The binder, a nanobody, covered a largely helical surface of an acyl carrier protein from Tsukamurella, where a hydrophobic patch lay between basic and acidic side chains.

Target sequence: MEESIREIVARHGRLTRAISEVAGGDDLYSLGLTSHAAVNVMLAIEDRFAIEFPDSDMSKNTFGTMDSIVATVHRLAG

Starting nanobody: QVQLQESGGGLVQAGGSLRLSCAASGNTSIIEIIGWYRQAPGKEREFVAAISRLGNTGYADSVKGRFTISRDNAKNTVYLQMNSLKPEDTAVYYCASGDGEYWGQGTQVTVSS

Folding the sequences together gives this model.
């Protein structure tokens, strides 16, 4: 699960660092994630895991770190 | 490679509706996400909406409830239905792949008061 999510963030997140250099607690917005890139990451995750993020999970906090994304996906796929 | 071509732009009165089309051709199997972006004169390009291959959608806050993105996989075409248009929606609208690698040439939308 986490490896697939990291691949998606690397592809669509447009981060300033290689995903291998991103720790689970690192602030993705400080690393270059924009709100619209987060939408693209979300959509790719929804396709990959056959889930749908509810509006309550569309907050900046959900996509703030790799750990929060993985926790949210695990809960929704669950 | 992939070509994206927008159509459907034009002049419309405030409160009116317009539907934009983005036709994709070429090796379209490599495109996971198609999005709409817009740029008004003197402003930065901004995100409008995006749709995934499986039909999941996302919208900018400024257009939620007014714009609807959809797709027809048989025609390799993505649509943007724009309702309740405002003068501030006036811009060149571009379709683009989600990774930013492929962009259309743009279609002008002008909303008069």
């Amino acid at each position: 699960m986490e490896e697939s999510i990291r691949e998606i963030v690397a592809r669509h997140g447009r981060l300033t660092r290689a995903i291998s250099e991103v720790a689970g607690g690192d602030d993705l917005y400080s690393l270059g994630l924009t709100s619209h890139a987060a939408v693209n990451v979300m959509l790719a995750i929804e396709d990959r895991f056959a889930i749908e993020f509810p509006d309550s999970d569309m907050s900046k906090n959900t996509f703030g770190t790799m750990d929060s994304i993985v926790a949210t996906v695990h809960r929704l796929a669950g | 490679q992939v070509q994206l071509q927008e159509s459907g732009g034009g002049l419309v009165q405030a409160g009116g509706s317009l539907r934009l089309s983005c036709a994709a051709s070429g090796n379209t199997s490599i495109i996971e996400i198609i999005g709409w972006y817009r740029q008004a004169p003197g402003k930065e390009r901004e995100f409008v909406a995006a749709i995934s291959r499986l039909g999941n959608t996302g919208y900018a806050d400024s257009v939620k409830g007014r714009f609807t993105i959809s797709r027809d996989n048989a025609k390799n075409t993505v649509y943007l239905q724009m309702n309740s248009l405002k003068p501030e929606d006036t811009a060149v609208y571009y379709c683009a792949s989600g990774d930013g690698e492929y962009w259309g040439q743009g279609t002008q939308v002008t909303v008069s008061s």

All structures and binding outcomes here were computed, not measured. Numbering is sequential along each chain and follows no antibody scheme. Each mutant was built on the best design so far, the incumbent, and compared with it.

## Mutant 1: E32R+I33H

In the binder's CDR1, Glu32 formed a salt bridge with target Arg11 and a hydrogen bond with His12, while Ile33 packed against Asn40 and Ala44. The prediction for E32R+I33H was weaker binding. No reliable pose emerged. Placing arginine opposite Arg11 may have turned attraction into repulsion, though losing the isoleucine could also have mattered.

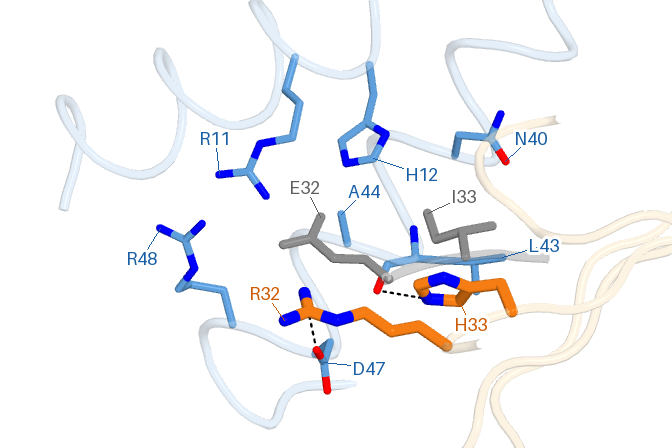
E32R+I33H near target Arg11, His12, Asn40 and Ala44, with old side chains gray, new ones orange and target residues blue. Each close-up shows one of several predicted models, with close polar atoms joined by dashes; a bond that most other predictions lack is treated as absent in the text.

## Mutant 2: I30S+D99G

Ile30 in CDR1 had no stable contact, and Asp99 in CDR3 made a backbone hydrogen bond with target Arg14. I30S+D99G was expected to leave the binder about as able to bind, so the incumbent stayed. Ser30 grazed Arg11, Gly99 grazed Arg11, His12 and Arg14, and binder Ile33 gained packing against His12. Neither original side chain seemed essential at this stage.

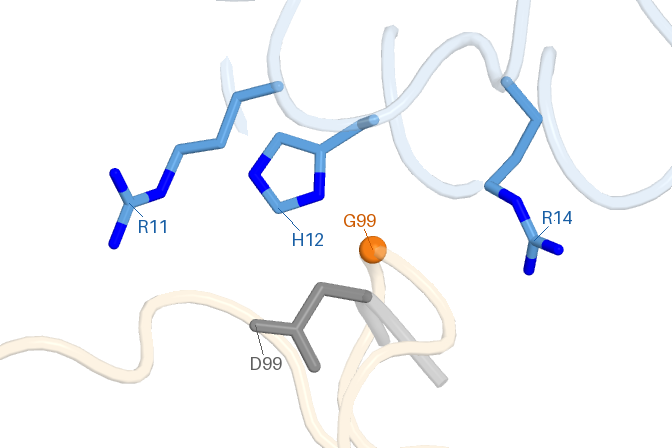
D99G beside target Arg11, His12 and Arg14.

## Mutant 3: S52Y+G98R+G100D

Ser52 in CDR2 hydrogen-bonded to target Asp47. In CDR3, Gly98 made a backbone hydrogen bond with Asn40, and Gly100 brushed Arg14. With S52Y+G98R+G100D in place, predicted engagement was far worse. The complex could not be modelled confidently. Three small residues had grown at once, so crowding was a plausible cause.

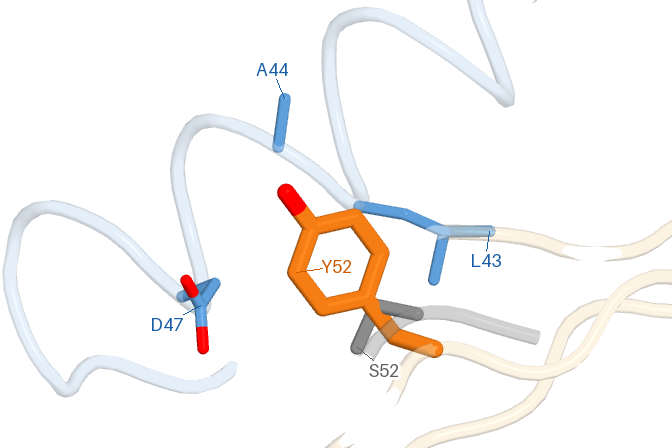
S52Y beside target Leu43, Ala44 and Asp47.

## Mutant 4: T57K+G58K+G100F

In CDR2, Thr57 lightly touched target Met42 and Leu43, and Gly58 skimmed Val39 and Leu43; Gly100 brushed Arg14. Through T57K+G58K+G100F, predicted affinity rose, and this mutant became the incumbent.

Lys58 packed against Val39, Met42, Leu43 and Met58 and formed a salt bridge with Glu46. Lysine suited this spot because its hydrocarbon stem could cover nonpolar residues while its charged tip reached the acid. Phe100 packed against Arg14, His36 and Ala37, whereas Lys57 only grazed Leu43. Binder Gly98 gained a backbone hydrogen bond with His12, and Glu32 lost its bond to that histidine. The contacts pointed to Lys58 and Phe100, although no substitution was tested alone.

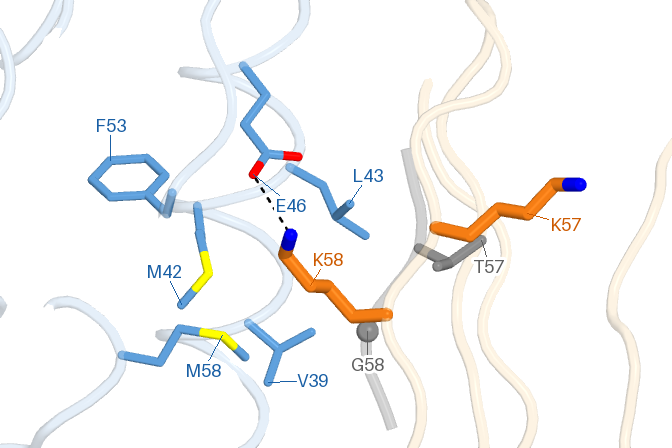
G58K and T57K near target Val39, Met42, Leu43, Glu46 and Met58.

## Mutant 5: A50N+N56R+K58T

Within CDR2, Ala50 lightly touched target Val39, Asn40 and Leu43, Asn56 packed on Glu46 and hydrogen-bonded to Asp47, and Lys58 spanned the hydrophobic patch. For A50N+N56R+K58T, the forecast was much poorer binding, with no credible pose. Threonine lacked lysine's reach and charge, and the other two substitutions may have crowded the interface.

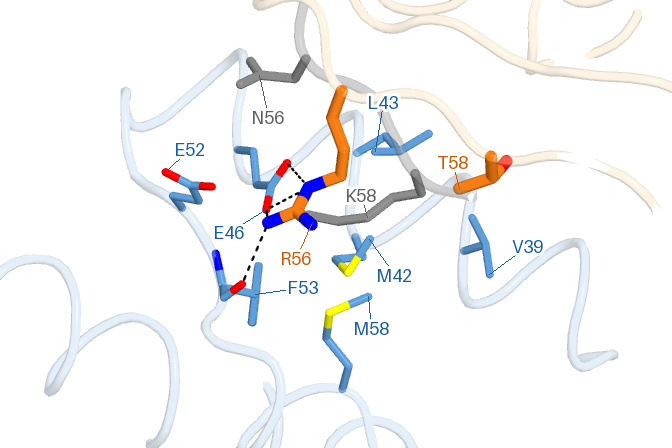
N56R and K58T near target Val39, Met42, Leu43 and Glu46.

## Mutant 6: E32D+E101L

Glu32 still paired with target Arg11, while Glu101 in CDR3 had no lasting contact. E32D+E101L was predicted to leave the binder better able to bind, and it took over as incumbent. Asp32 kept the salt bridge and restored the hydrogen bond to His12, and Leu101 brushed Arg14. The shorter acid may have fitted better, but the leucine could also have contributed.

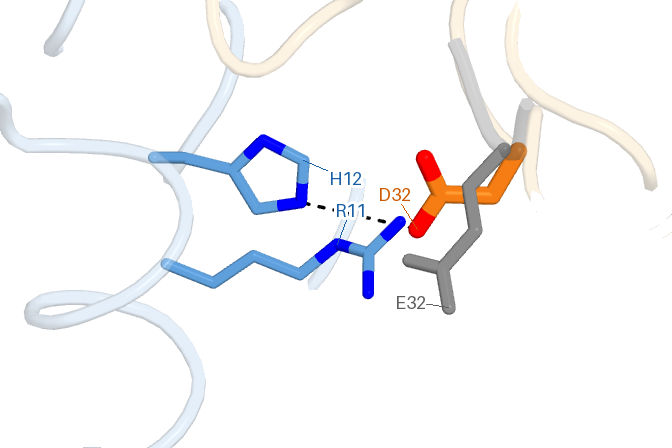
E32D beside target Arg11 and His12.

## Mutant 7: I31V+R53G

Ile31 in CDR1 made no steady contact, and Arg53 in CDR2 bonded to target Asp47 through its backbone. With I31V+R53G in place, modelled engagement matched the incumbent's, and neither substitution was kept. Val31 remained uninvolved, and Gly53 preserved the hydrogen bond, which evidently needed no arginine side chain.

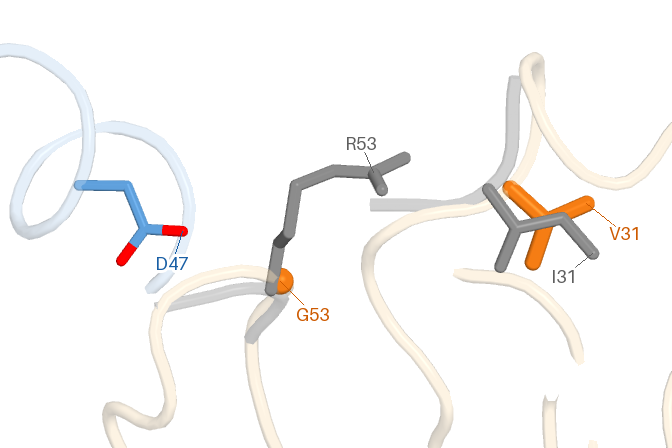
R53G and I31V with target Asp47.

## Mutant 8: I51W+F100Y

Ile51 in CDR2 grazed target Leu43, and Phe100 lay against Arg14, His36 and Ala37. Once I51W+F100Y was introduced, computed affinity fell. Tyr100 kept the packing and added a hydrogen bond to Asn40, while Trp51 still only grazed Leu43. Binder Arg53, however, lost its backbone bond to Asp47. The bulky tryptophan may have shifted CDR2; in any case, an extra hydrogen bond did not guarantee a gain.

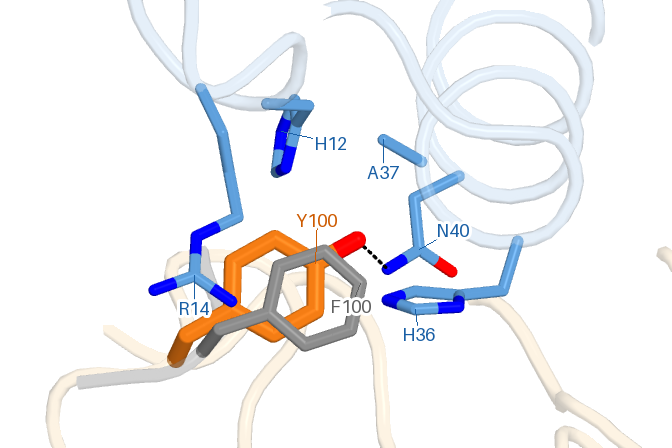
F100Y among target Arg14, His36, Ala37 and Asn40.

## Mutant 9: S52G+L54Y

Both CDR2 residues met target Asp47, Ser52 by a hydrogen bond and Leu54 by packing and a backbone bond. The prediction for S52G+L54Y was far weaker binding. Gly52 merely skimmed Leu43 and Asp47, Tyr54 retained only the packing, and binder Asn56 also lost its bond to Asp47. A new salt bridge from framework Lys64 to target Asp55 apparently could not offset the unravelling of this network.

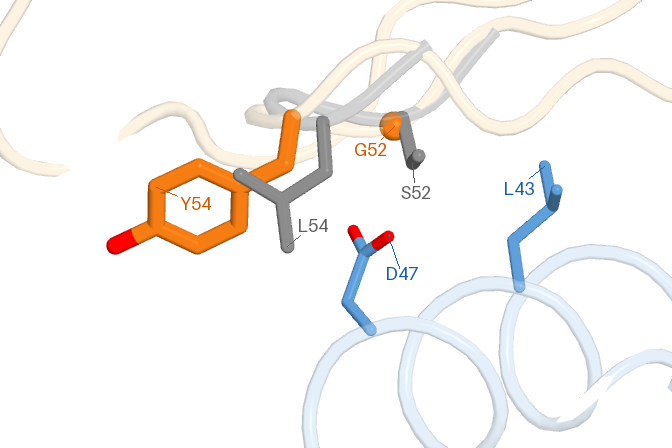
S52G+L54Y beside target Leu43 and Asp47.

## Mutant 10: D32M+S52D+R53K

Asp32 engaged target Arg11 and His12, while Ser52 and the Arg53 backbone bonded to Asp47. D32M+S52D+R53K was expected to leave the binder much less able to bind, and no dependable pose was found. Methionine could not form the salt bridge, and Asp52 probably set one negative charge against another.

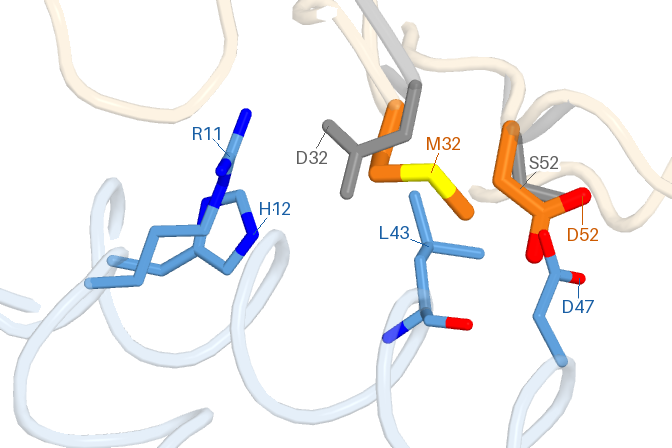
D32M and S52D, laid onto the earlier design's pose, near target Arg11, His12 and Asp47.

## Mutant 11: R53G+G98N

Both residues made backbone hydrogen bonds, Arg53 with target Asp47 and Gly98 with His12 and Asn40. With R53G+G98N in place, predicted engagement improved, making this the incumbent.

Gly53 only brushed Asp47, and Asn98 had no stable contact, so their own contacts did not explain the gain. Elsewhere in the binder, Asp99 now hydrogen-bonded to His12, and Lys64 paired with Asp55. Meanwhile Ile33 left Ala44, and Asp32 lost its Arg11 salt bridge and sat near the like-charged Asp47. Since R53G had appeared neutral alongside I31V, Asn98 may have helped by reshaping CDR3, but it was never tested alone.

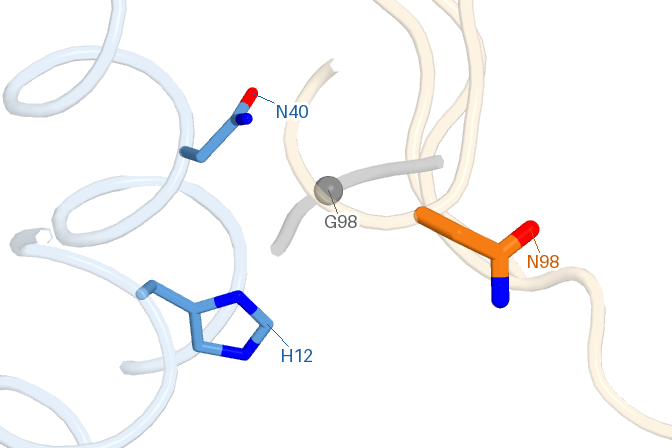
G98N near target His12 and Asn40.

## Mutant 12: S52Y+K57M

Ser52 hydrogen-bonded to target Asp47, and Lys57 grazed Leu43. Through S52Y+K57M, computed affinity dropped sharply, and no convincing pose remained. With Lys57 so lightly involved, suspicion fell on the tyrosine, which probably could not fit where serine had bonded.

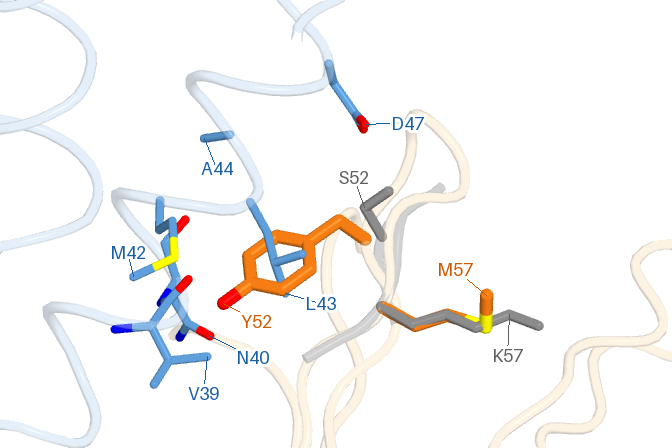
S52Y+K57M, laid onto the earlier design's pose, near target Met42, Leu43 and Asp47.

## Mutant 13: S52L+D99N

Ser52 held target Asp47, while Asp99 packed on His12 and hydrogen-bonded to both His12 and Asn40. For S52L+D99N, the forecast was much worse binding, without a trustworthy pose. Leucine had no hydroxyl to offer Asp47. Asparagine may also have disturbed the bonds Asp99 had acquired since mutant 2, when that side chain seemed dispensable.

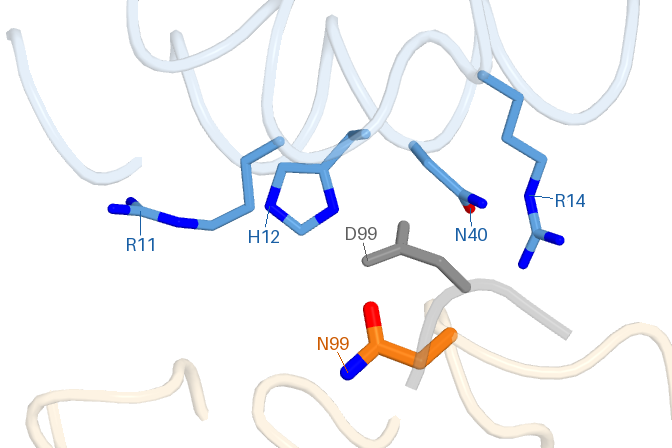
D99N among target Arg11, His12, Arg14 and Asn40.

## Mutant 14: Y59L+F100L

Tyr59 in CDR2 brushed target Met58, and Phe100 covered Arg14, His36 and Ala37. Y59L+F100L was predicted to leave the binder far less able to bind. Leu59 made no steady contact, and Leu100 packed only on His36, suggesting that a ring covered this site better. Binder Lys58 also lost its Leu43 packing, its Glu46 salt bridge and a hydrogen bond to the Phe53 backbone, while binder Asp61 approached the like-charged Asp55. Either substitution could have caused that wider shift.

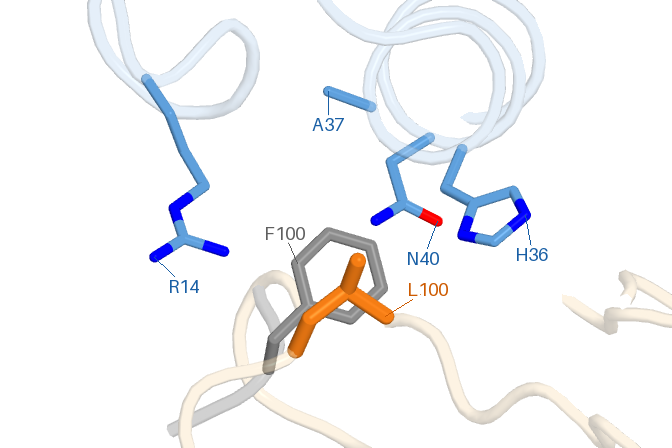
F100L near target Arg14, His36 and Ala37.

## Mutant 15: I33R+I51V

Ile33 packed against target Asn40 and Leu43, and Ile51 lightly touched Leu43. With I33R+I51V in place, modelled engagement was far poorer, and the binder could not be placed with confidence. A long, charged arginine at a packing position seemed a likelier cause than the modest trim to valine.

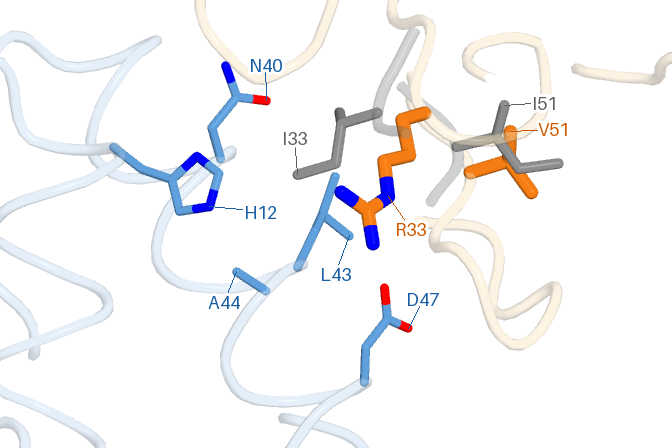
I33R+I51V near target Asn40, Leu43 and Ala44.

## Mutant 16: I33S+K58R+D99T

Ile33 packed on target Asn40 and Leu43, Lys58 linked the hydrophobic patch to Glu46 and the Phe53 backbone, and Asp99 bonded to His12 and Asn40. After I33S+K58R+D99T, predicted affinity fell steeply, with no reliable pose. Arginine kept the charge but changed the shape, and two other contact residues changed with it, so the cause could not be assigned.

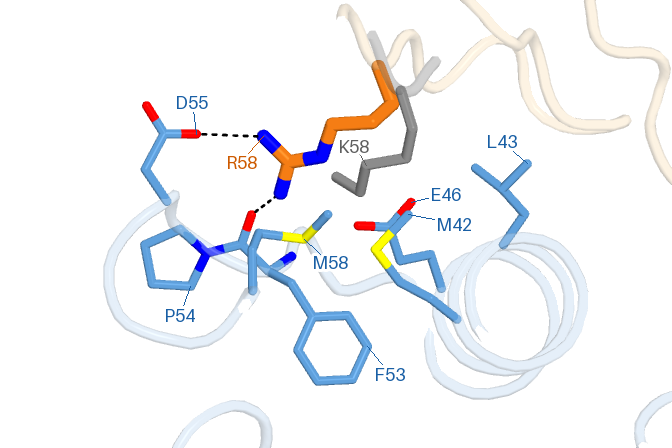
K58R among target Met42, Leu43, Glu46, Phe53 and Met58.

## What the target wanted

The best design was mutant 11, carrying E32D+R53G+T57K+G58K+G98N+G100F+E101L. It was predicted to bind far better than the starting nanobody, though confidence in its interface was only moderate.

Final sequence: QVQLQESGGGLVQAGGSLRLSCAASGNTSIIDIIGWYRQAPGKEREFVAAISGLGNKKYADSVKGRFTISRDNAKNTVYLQMNSLKPEDTAVYYCASNDFLYWGQGTQVTVSS

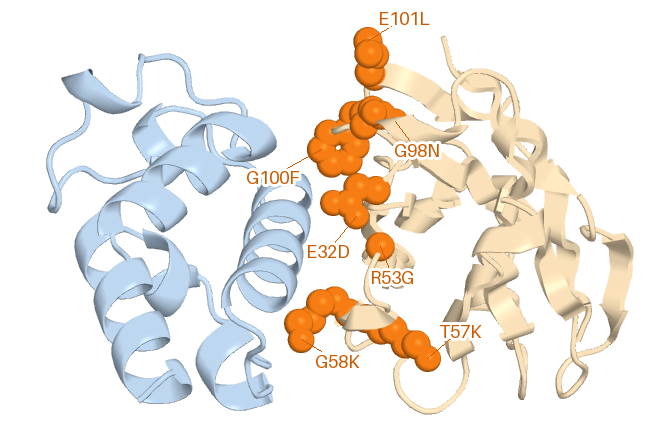
The final complex, with the target pale blue, the binder pale orange and side chains that differ from the start as orange spheres.

The predictions favored a long, positive lysine at binder position 58, lying across target Val39, Met42, Leu43 and Met58 and reaching Glu46. They favored phenylalanine at 100 against Arg14, His36 and Ala37, and a small hydrogen-bond donor, serine, at 52, holding Asp47 together with binder Leu54 and Asn56. Nonpolar Ile33 against Asn40 and Leu43, and acidic Asp99 against His12 and Asn40, supported these anchors. From the framework, Tyr37 and Phe47 packed on target His36 and Val39 respectively, and Lys64 paired with Asp55.

The predictions argued against replacing Ser52, putting polar or charged residues at 33, shortening Lys58, or removing the ring at 100. An acid at 32 was retained, but its Arg11 salt bridge proved dispensable. Because every mutant combined substitutions, these preferences remained inferences, best supported at positions 52 and 33, where every replacement tried came with weaker predicted binding.